# Designing a minibinder for a Betaproteobacteria glycosyltransferase

The target is a glycosyltransferase from Betaproteobacteria, or possibly one domain of it: MPAEPWPLLVFARAPVAGEVKTRLIPALGAQQATELHRRLVLGTLRRACAARAARVQLWIAGDPGHAFVRACARRFRVPLFEQRGADLGRRMIHAFAHALAAEDRAARCVLVGSDCPAQTVQDLEQAADALDSHDAVLQPAHDGGYVLVALRCPQPQLFDAIEWGGPRVTEQTLQRAASLGLSVHLLRPLPDLDSAADLQRAREQGWIDA

The starting minibinder: MRRSALRRAERLIRELFSPPAAELLIAVLRNSLRRARSPRSPREQLQNVVEFLIMIKQRRRGGGSGRRFRISLA

Predicted complex (target, then binder):
């Protein structure tokens, strides 16, 4: 049977110097930190578009009119959307509702950030596949957040009362899922890239070019 | 699925979470393992869960900018 297409939402911030990868600015300078951010977005889009049956969408925080993000949408032939909502949870709720409603019979939607060069095409495909048997999928980040969340249908209560940006995001989301009776599949945890130590590790592991 | 790995995951959950939260998370874990579609999937998911729990434990020791006080309360 051919694989049913599934929306894959890539979340990224527009690469405005001074506003991205700010913890790397002392080591790299603002221009190089911004260039690193652009490379991470491109790598994420490359892997997303290689996932079998994925229908990729690029969802931008900040300036969706930014020349780089518009060039990405053209290069990868993906639609471009603006993230909407006062916090990350609201932005994800909106994006999931949009993607699952626009695909009347879509039974799966995967959402990823753009700061995890260790994430593979196989991780993305495993997330979509796990939704055949589970209500939700999470891929934990080492900092306490997650680098991927996948849903079969809109679940706004899953993101209720989460301390976004803090170290307990994944555990709080799991507690919400437990209270809702949702089945959750956890993928392998991965490091995202935020600090100089993260960058050094990513280079050593070959997840990004030096 | 190996019983020792499941017991390790449940032990870590009880160590890291309050009794009501721990029992809910254990029920979610057992339900998720029951729903797995292949023999390898329960073992892989259990390994992922244990790795996640170890990360929580290690992060609570590390404490971020709240150093010694935050670490003690994790």
């Amino acid at each position: 049977m051919p694989a049913e297409p599934w929306p894959l939402l890539v979340f990224a911030r527009a690469p405005v110097a001074g506003e991205v990868k700010t913890r790397l600015i002392p080591a790299l300078g603002a221009q190089q930190a911004t260039e690193l951010h652009r490379r991470l977005v491109l790598g994420t889009l490359r892997r997303a578009c290689a996932a079998r049956a994925a229908r990729v969408q690029l969802w931008i925080a900040g300036d969706p009119g930014h020349a780089f993000v518009r060039a990405c949408a053209r290069r990868f032939r993906v639609p471009l959307f603006e993230q909407r909502g006062a916090d990350l949870g609201r932005r994800m709720i909106h994006a999931f509702a949009h993607a699952l409603a626009a695909e009347d019979r879509a039974a799966r939607c995967v959402l990823v950030g753009s700061d995890c060069p260790a994430q593979t095409v196989q991780d993305l495909e495993q997330a979509a596949d796990a939704l055949d048997s589970h209500d939700a999928v999470l891929q934990p980040a080492h900092d306490g957040g997650y680098v991927l969340v996948a849903l079969r249908c809109p679940q706004p209560q899953l993101f209720d009362a989460i301390e976004w940006g803090g170290p307990r995001v994944t555990e709080q989301t799991l507690q919400r899922a437990a209270s809702l009776g949702l089945s959750v599949h956890l993928l392998r945890p991965l490091p995202d890239l935020d600090s100089a130590a993260d960058l050094q590790r990513a280079r050593e592991q070959g997840w990004i070019d030096a | 699925m190996r019983r020792s790995a499941l017991r390790r995951a449940e032990r870590l959950i009880r160590e890291l979470f309050s009794p009501p939260a721990a029992e809910l998370l254990i029920a979610v874990l057992r339900n998720s393992l029951r729903r797995a579609r292949s023999p390898r999937s329960p073992r892989e998911q259990l390994q992922n869960v244990v790795e996640f729990l170890i990360m929580i434990k290690q992060r609570r020791r590390g404490g971020g900018s709240g150093r010694r006080f935050r670490i003690s309360l994790a």

Every structure and outcome here comes from computational prediction, not from an assay.

## 1. What does S32G/R35G do in the binder's second helix?

This variant is expected to hurt badly. S32 hydrogen-bonds to the backbone of target V184, while R35 forms a salt bridge with target D135 and rests against S183. Glycine can do neither job and may also loosen the helix. The starting design remains the parent sequence.

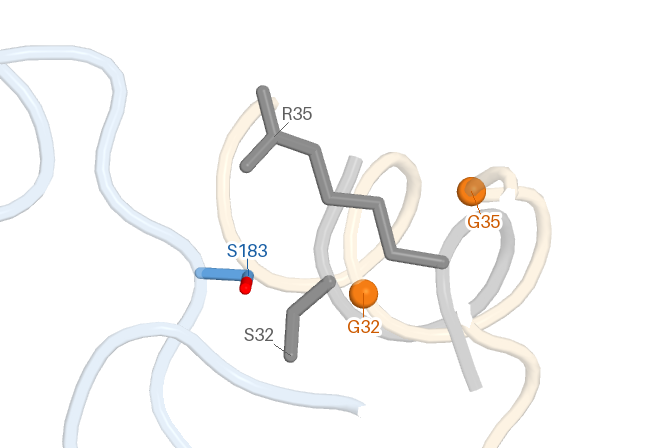
S32G/R35G near target S183, with the old binder overlaid on the new pose, old side chains gray, new ones orange and target residues blue. Dashes in these pictures mark polar contacts in a single prediction; the text follows the consensus of the predictions, so the two can differ.

## 2. How does the third helix take F52Y/R60S?

Affinity is expected to fall. Y52 keeps most of phenylalanine's packing, against target P140, T170, L174 and L186, and adds a hydrogen bond to the E171 backbone. S60, however, loses arginine's salt bridge with E171. Either that loss or a polar hydroxyl in a largely nonpolar patch could be responsible.

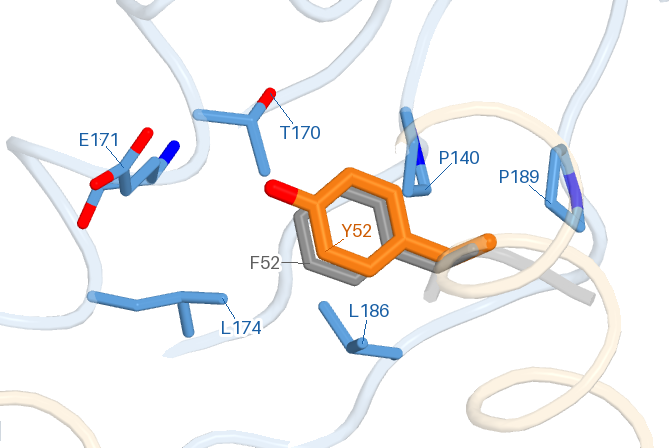
F52Y among target P140, T170, E171, L174 and L186.

## 3. What about E51R/R59Y, in the same helix?

The pair is expected to reduce affinity sharply. R51 touches target P189 as glutamate did, but with the opposite charge. R59 hydrogen-bonded to the backbone of target H142 and P167, whereas Y59 only leans on P167. The reversed charge or the rigid ring may fit poorly.

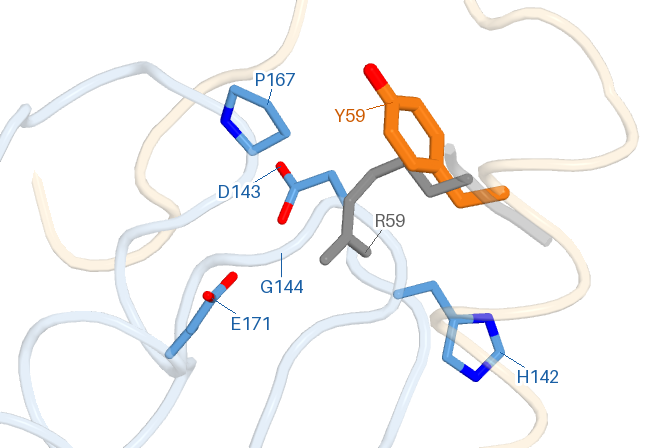
R59Y beside target H142, D143 and P167.

## 4. Can the second helix use the polar pair S32N/R35S?

It is expected to hurt a great deal. N32 lies against target S183 without making serine's bond to V184, and S35 is too short to reach D135. Being polar is apparently not enough: these positions seem to need the right reach.

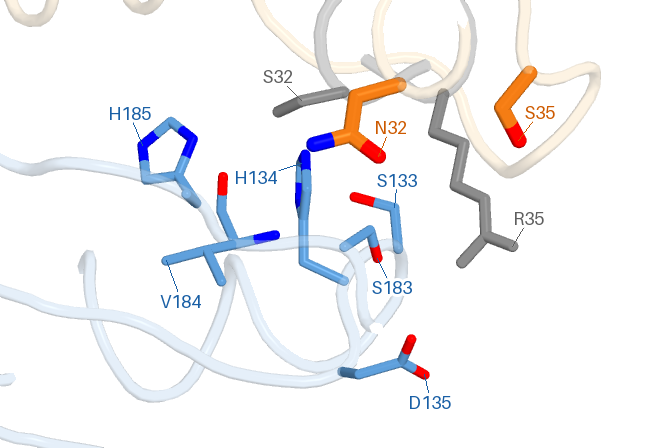
S32N/R35S facing target D135, S183 and V184.

## 5. What follows from F17Y/N31Q, in a loop and the second helix?

A large loss of affinity is expected. F17 sits against target E171 and Q175, but Y17 only grazes them, and binder L25 loses Q175 too. Q31, like asparagine, hardly reaches target S183. The added hydroxyl may disturb how the loop sits, though the changes are not tested separately.

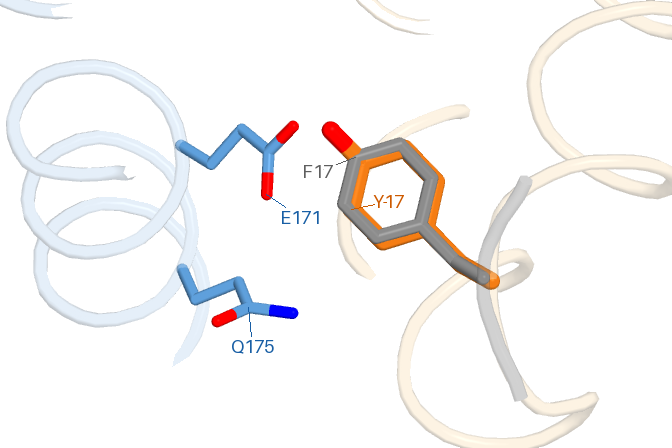
F17Y near target E171 and Q175.

## 6. How does Q45V/E51D fare in the third helix?

This variant is expected to reduce affinity. Q45 hydrogen-bonds to target H185 and the V184 backbone, which valine's hydrocarbon side chain cannot do. D51 still meets target P189. Elsewhere, binder R35 loses its salt bridge with D135 and V49 leaves L186, suggesting a disturbance along the target's strand.

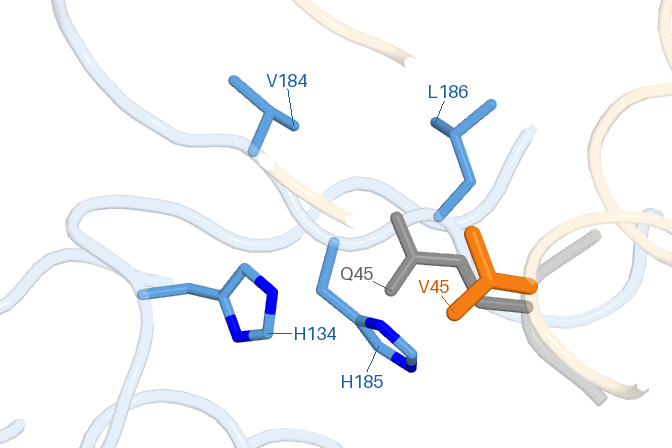
Q45V beside target V184, H185 and L186.

## 7. What happens when F17N/L24Y moves a ring from the loop to the second helix?

The move is expected to hurt. Y24 reaches target Q175 and A178, where leucine made little contact, but N17 has no lasting contact and binder V28 loses A178. The new ring seemingly fails to make up for the old one.

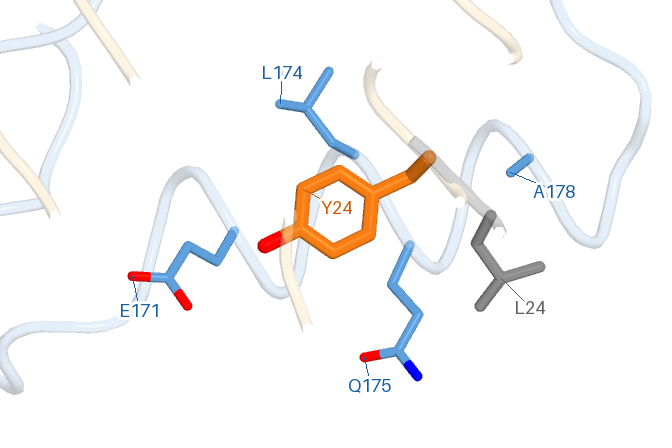
L24Y near target Q175 and A178, with the old binder overlaid.

## 8. What does F52W/L73I do to the third helix and the tail?

It is expected to enhance affinity, and it becomes the parent sequence. W52 covers target P140, T170, E171 and L174, though no longer L186. L73 had no settled contact, but I73 sits in a pocket that includes target F11, L88, M92, L111, Y146, V147 and L148. Burying a nonpolar side chain there plausibly helps, as may the broader ring at 52, but neither change is isolated.

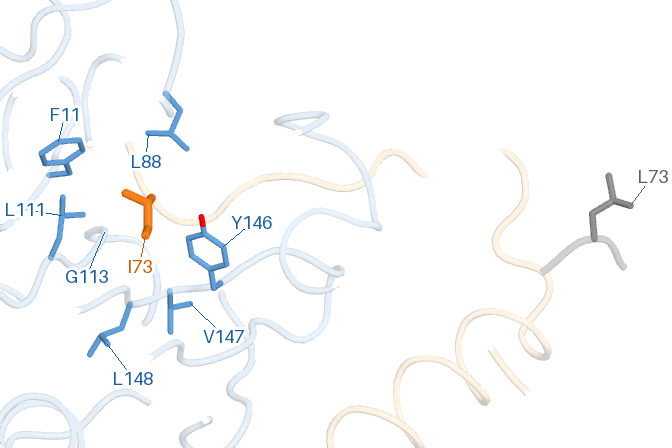
L73I among target F11, L88, L111, Y146, V147 and L148, with the old binder overlaid.

## 9. How do the second helix and tail respond to S32Y/I73W?

These larger residues are expected to hurt severely. Y32 exchanges serine's bond to the target V184 backbone for one to H185. W73 stays in the pocket but loses target Y146, V147 and L148. Both make new contacts, yet their bulk probably spoils the earlier fit.

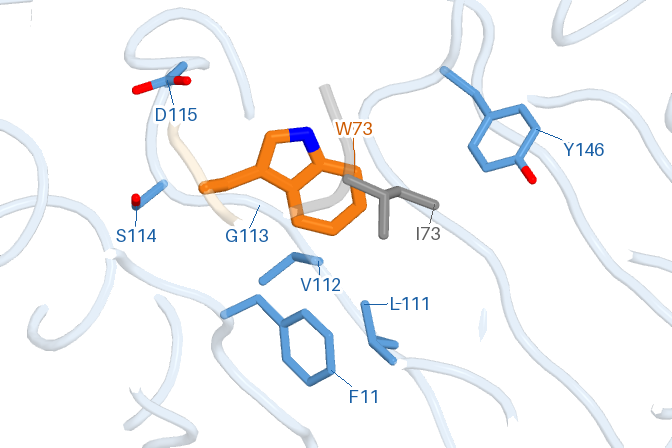
I73W with target F11, L111, V112, G113 and Y146.

## 10. What comes of F17L/S41T, in the loop and the third helix?

Affinity is expected to drop steeply. L17 still meets target E171, and T41 loses only a faint touch on H185, which explains little. Binder V28 and N31 lose target L174 and S183, so the ring at 17 may help position the second helix.

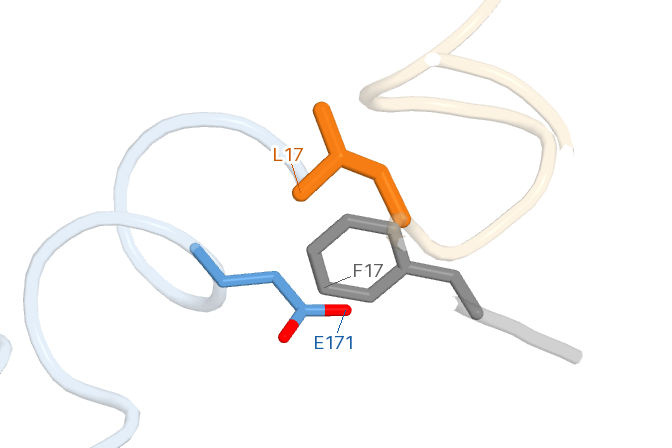
F17L next to target E171.

## 11. What about N48Q/I71K, in the third helix and tail?

This variant is expected to hurt greatly, and its pose is too uncertain for new contacts to be read. In the parent sequence, N48 hydrogen-bonds to the target L186 backbone, and I71 nestles among target L88, W164, G165 and V169. A longer amide could miss that bond, and a charged lysine would probably suit those nonpolar neighbors poorly.

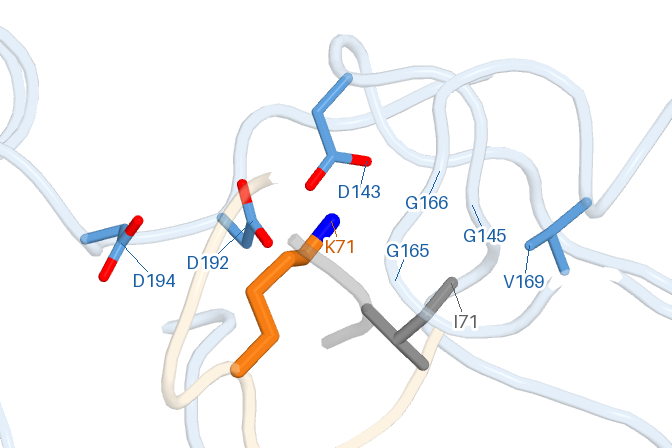
I71K laid onto the parent sequence's pose, near target G165, G166 and V169.

## 12. Does A36S/I73L matter, in a loop and the tail?

Affinity is expected to stay about level, so the parent sequence stands. S36 brushes target H134 as alanine did. L73 now occupies the pocket, keeping target L88, M92, L111, Y146 and V147 but not F11 or L148. Leucine can apparently serve here too, which hints that W52 contributed to the earlier gain.

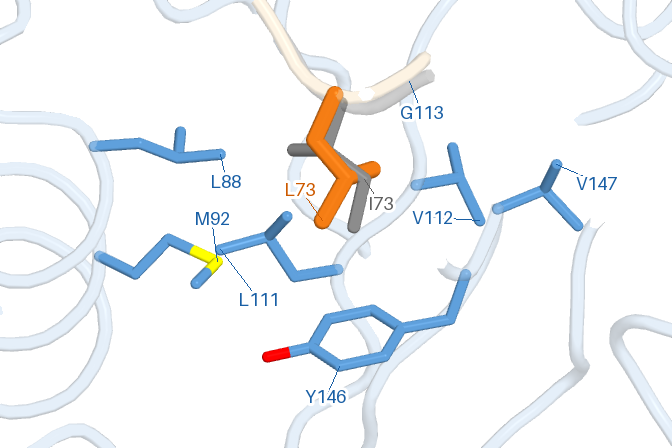
I73L among target L88, M92, L111, Y146 and V147.

## 13. How do the second and third helices take L24V/E51P?

The changes are expected to reduce affinity greatly. The shorter V24 keeps target Q175 but loses A178, and P51 scarcely reaches target P189. Proline lacks the backbone hydrogen a helix relies on, so it may distort the turn carrying binder W52, which loses E171.

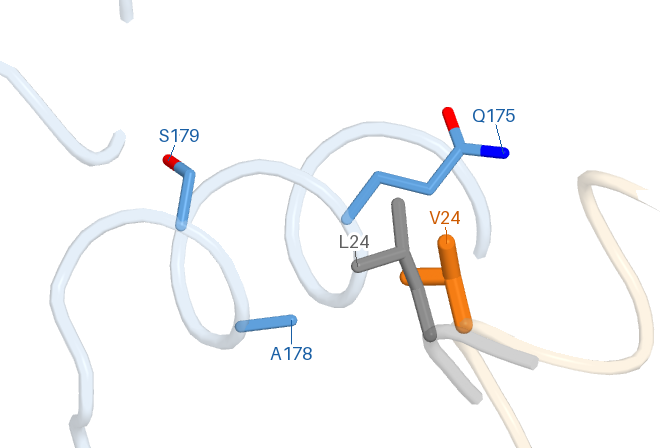
L24V beside target Q175, A178 and S179.

## 14. What does R59K/I73L do in the third helix and tail?

It is expected neither to help nor to hurt appreciably, and it is not carried forward. L73 again fills the pocket. K59 loses arginine's bond to the target H142 backbone and only skims D143. That bond therefore looks dispensable, and its loss alone is unlikely to explain variant 3.

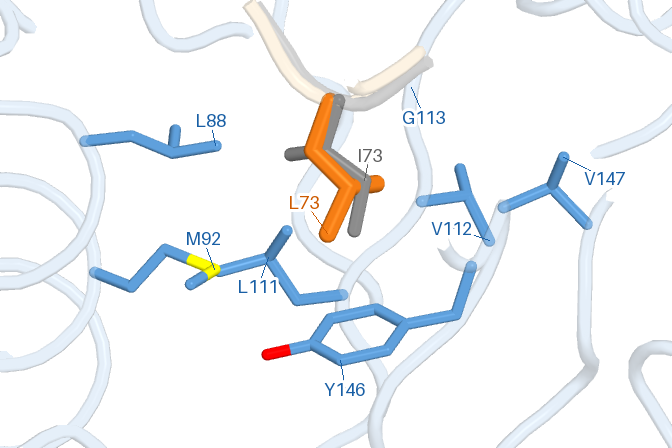
I73L with target L88, M92, L111, V112 and V147.

## 15. What is the effect of F17T/R70K, in the loop and tail?

The variant is expected to hurt considerably. T17 hardly touches target E171, and binder L24, V28 and N31 each lose a contact, again suggesting that F17 supports the second helix. K70 stays against target D194 but lacks arginine's salt bridge, which may add to the cost.

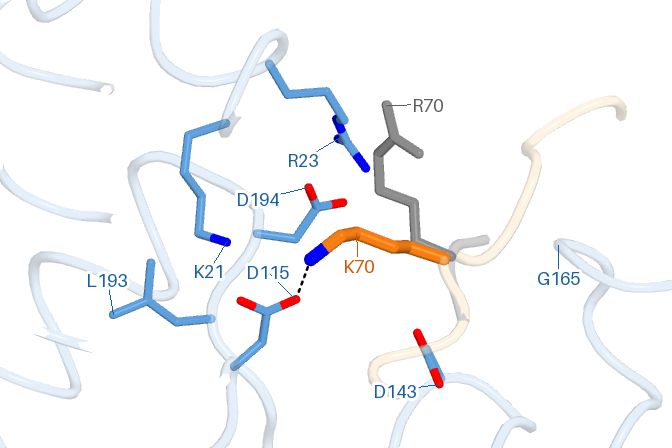
R70K near target R23, D115 and D194.

## 16. What about R35L/M55Q, in the second and third helices?

A major reduction in affinity is expected. L35 cannot replace arginine's salt bridge with target D135 or its hydrogen bond to the S133 backbone. Q55 keeps target H142 but loses P189, a nonpolar ring that probably prefers methionine. Every replacement of R35 has fared badly, though always alongside another change.

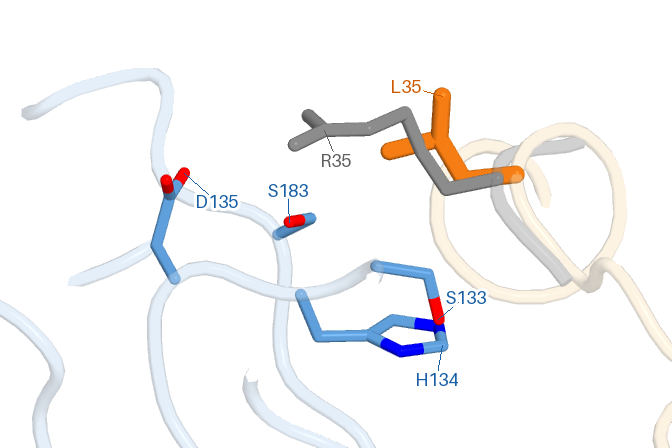
R35L facing target S133, H134, D135 and S183.

## 17. How does S41E/F69N play out in the third helix and tail?

This variant is expected to help, and it is carried forward. Serine barely reached target H185, whereas the longer E41 hydrogen-bonds to both H134 and H185. N69 gives up phenylalanine's contacts with target D143, G166 and P167, and just grazes G165. The carboxylate meeting the histidines is the more evident explanation, although F69N could contribute.

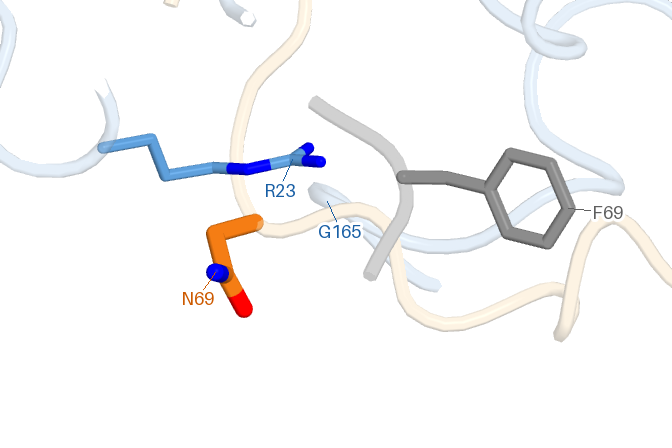
F69N near target R23 and G165, with the old binder overlaid.

## What does this target want from a binder?

The best design carries S41E/F52W/F69N/L73I. Its interface is predicted with confidence, and it is expected to enhance affinity greatly over the start.

Its sequence: MRRSALRRAERLIRELFSPPAAELLIAVLRNSLRRARSPREPREQLQNVVEWLIMIKQRRRGGGSGRRNRISIA

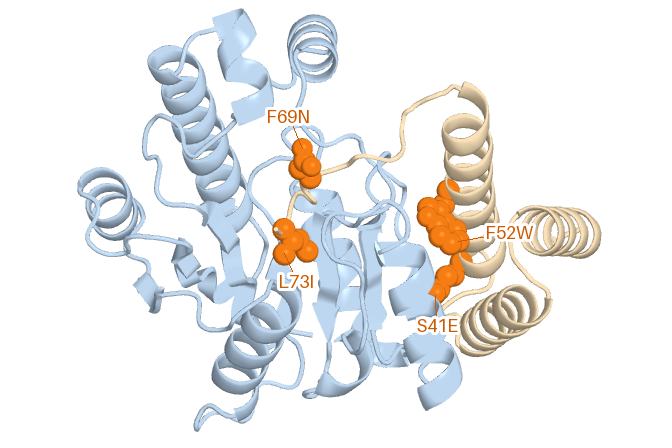
The final complex, with the target pale blue, the binder pale orange and the changed side chains as orange spheres.

Because the changes came in pairs, the preferences at individual positions are inferences. The predictions favor nonpolar anchors: binder W52 over target P140, T170 and L174, M55 against P189, and L24, L25 and V28 along the target helix bearing L174 and A178. They favor phenylalanine at 17, where every substitute tried belonged to a poorer variant. In the tail, they favor I71 near target V169 and isoleucine or leucine at 73, in the pocket around L88, M92 and L111.

Along the target's V184 to L186 strand, they favor polar side chains of the right length: binder S32, Q45 and N48 bonding to its backbone, and E41 reaching H134 and H185. Binder R35 supplies the positive partner for target D135.

Serine at 36 and lysine at 59 appear tolerable. The predictions argue against removing the charge at 35, resizing S32, putting tryptophan at 73, burying lysine at 71 or placing proline within the third helix.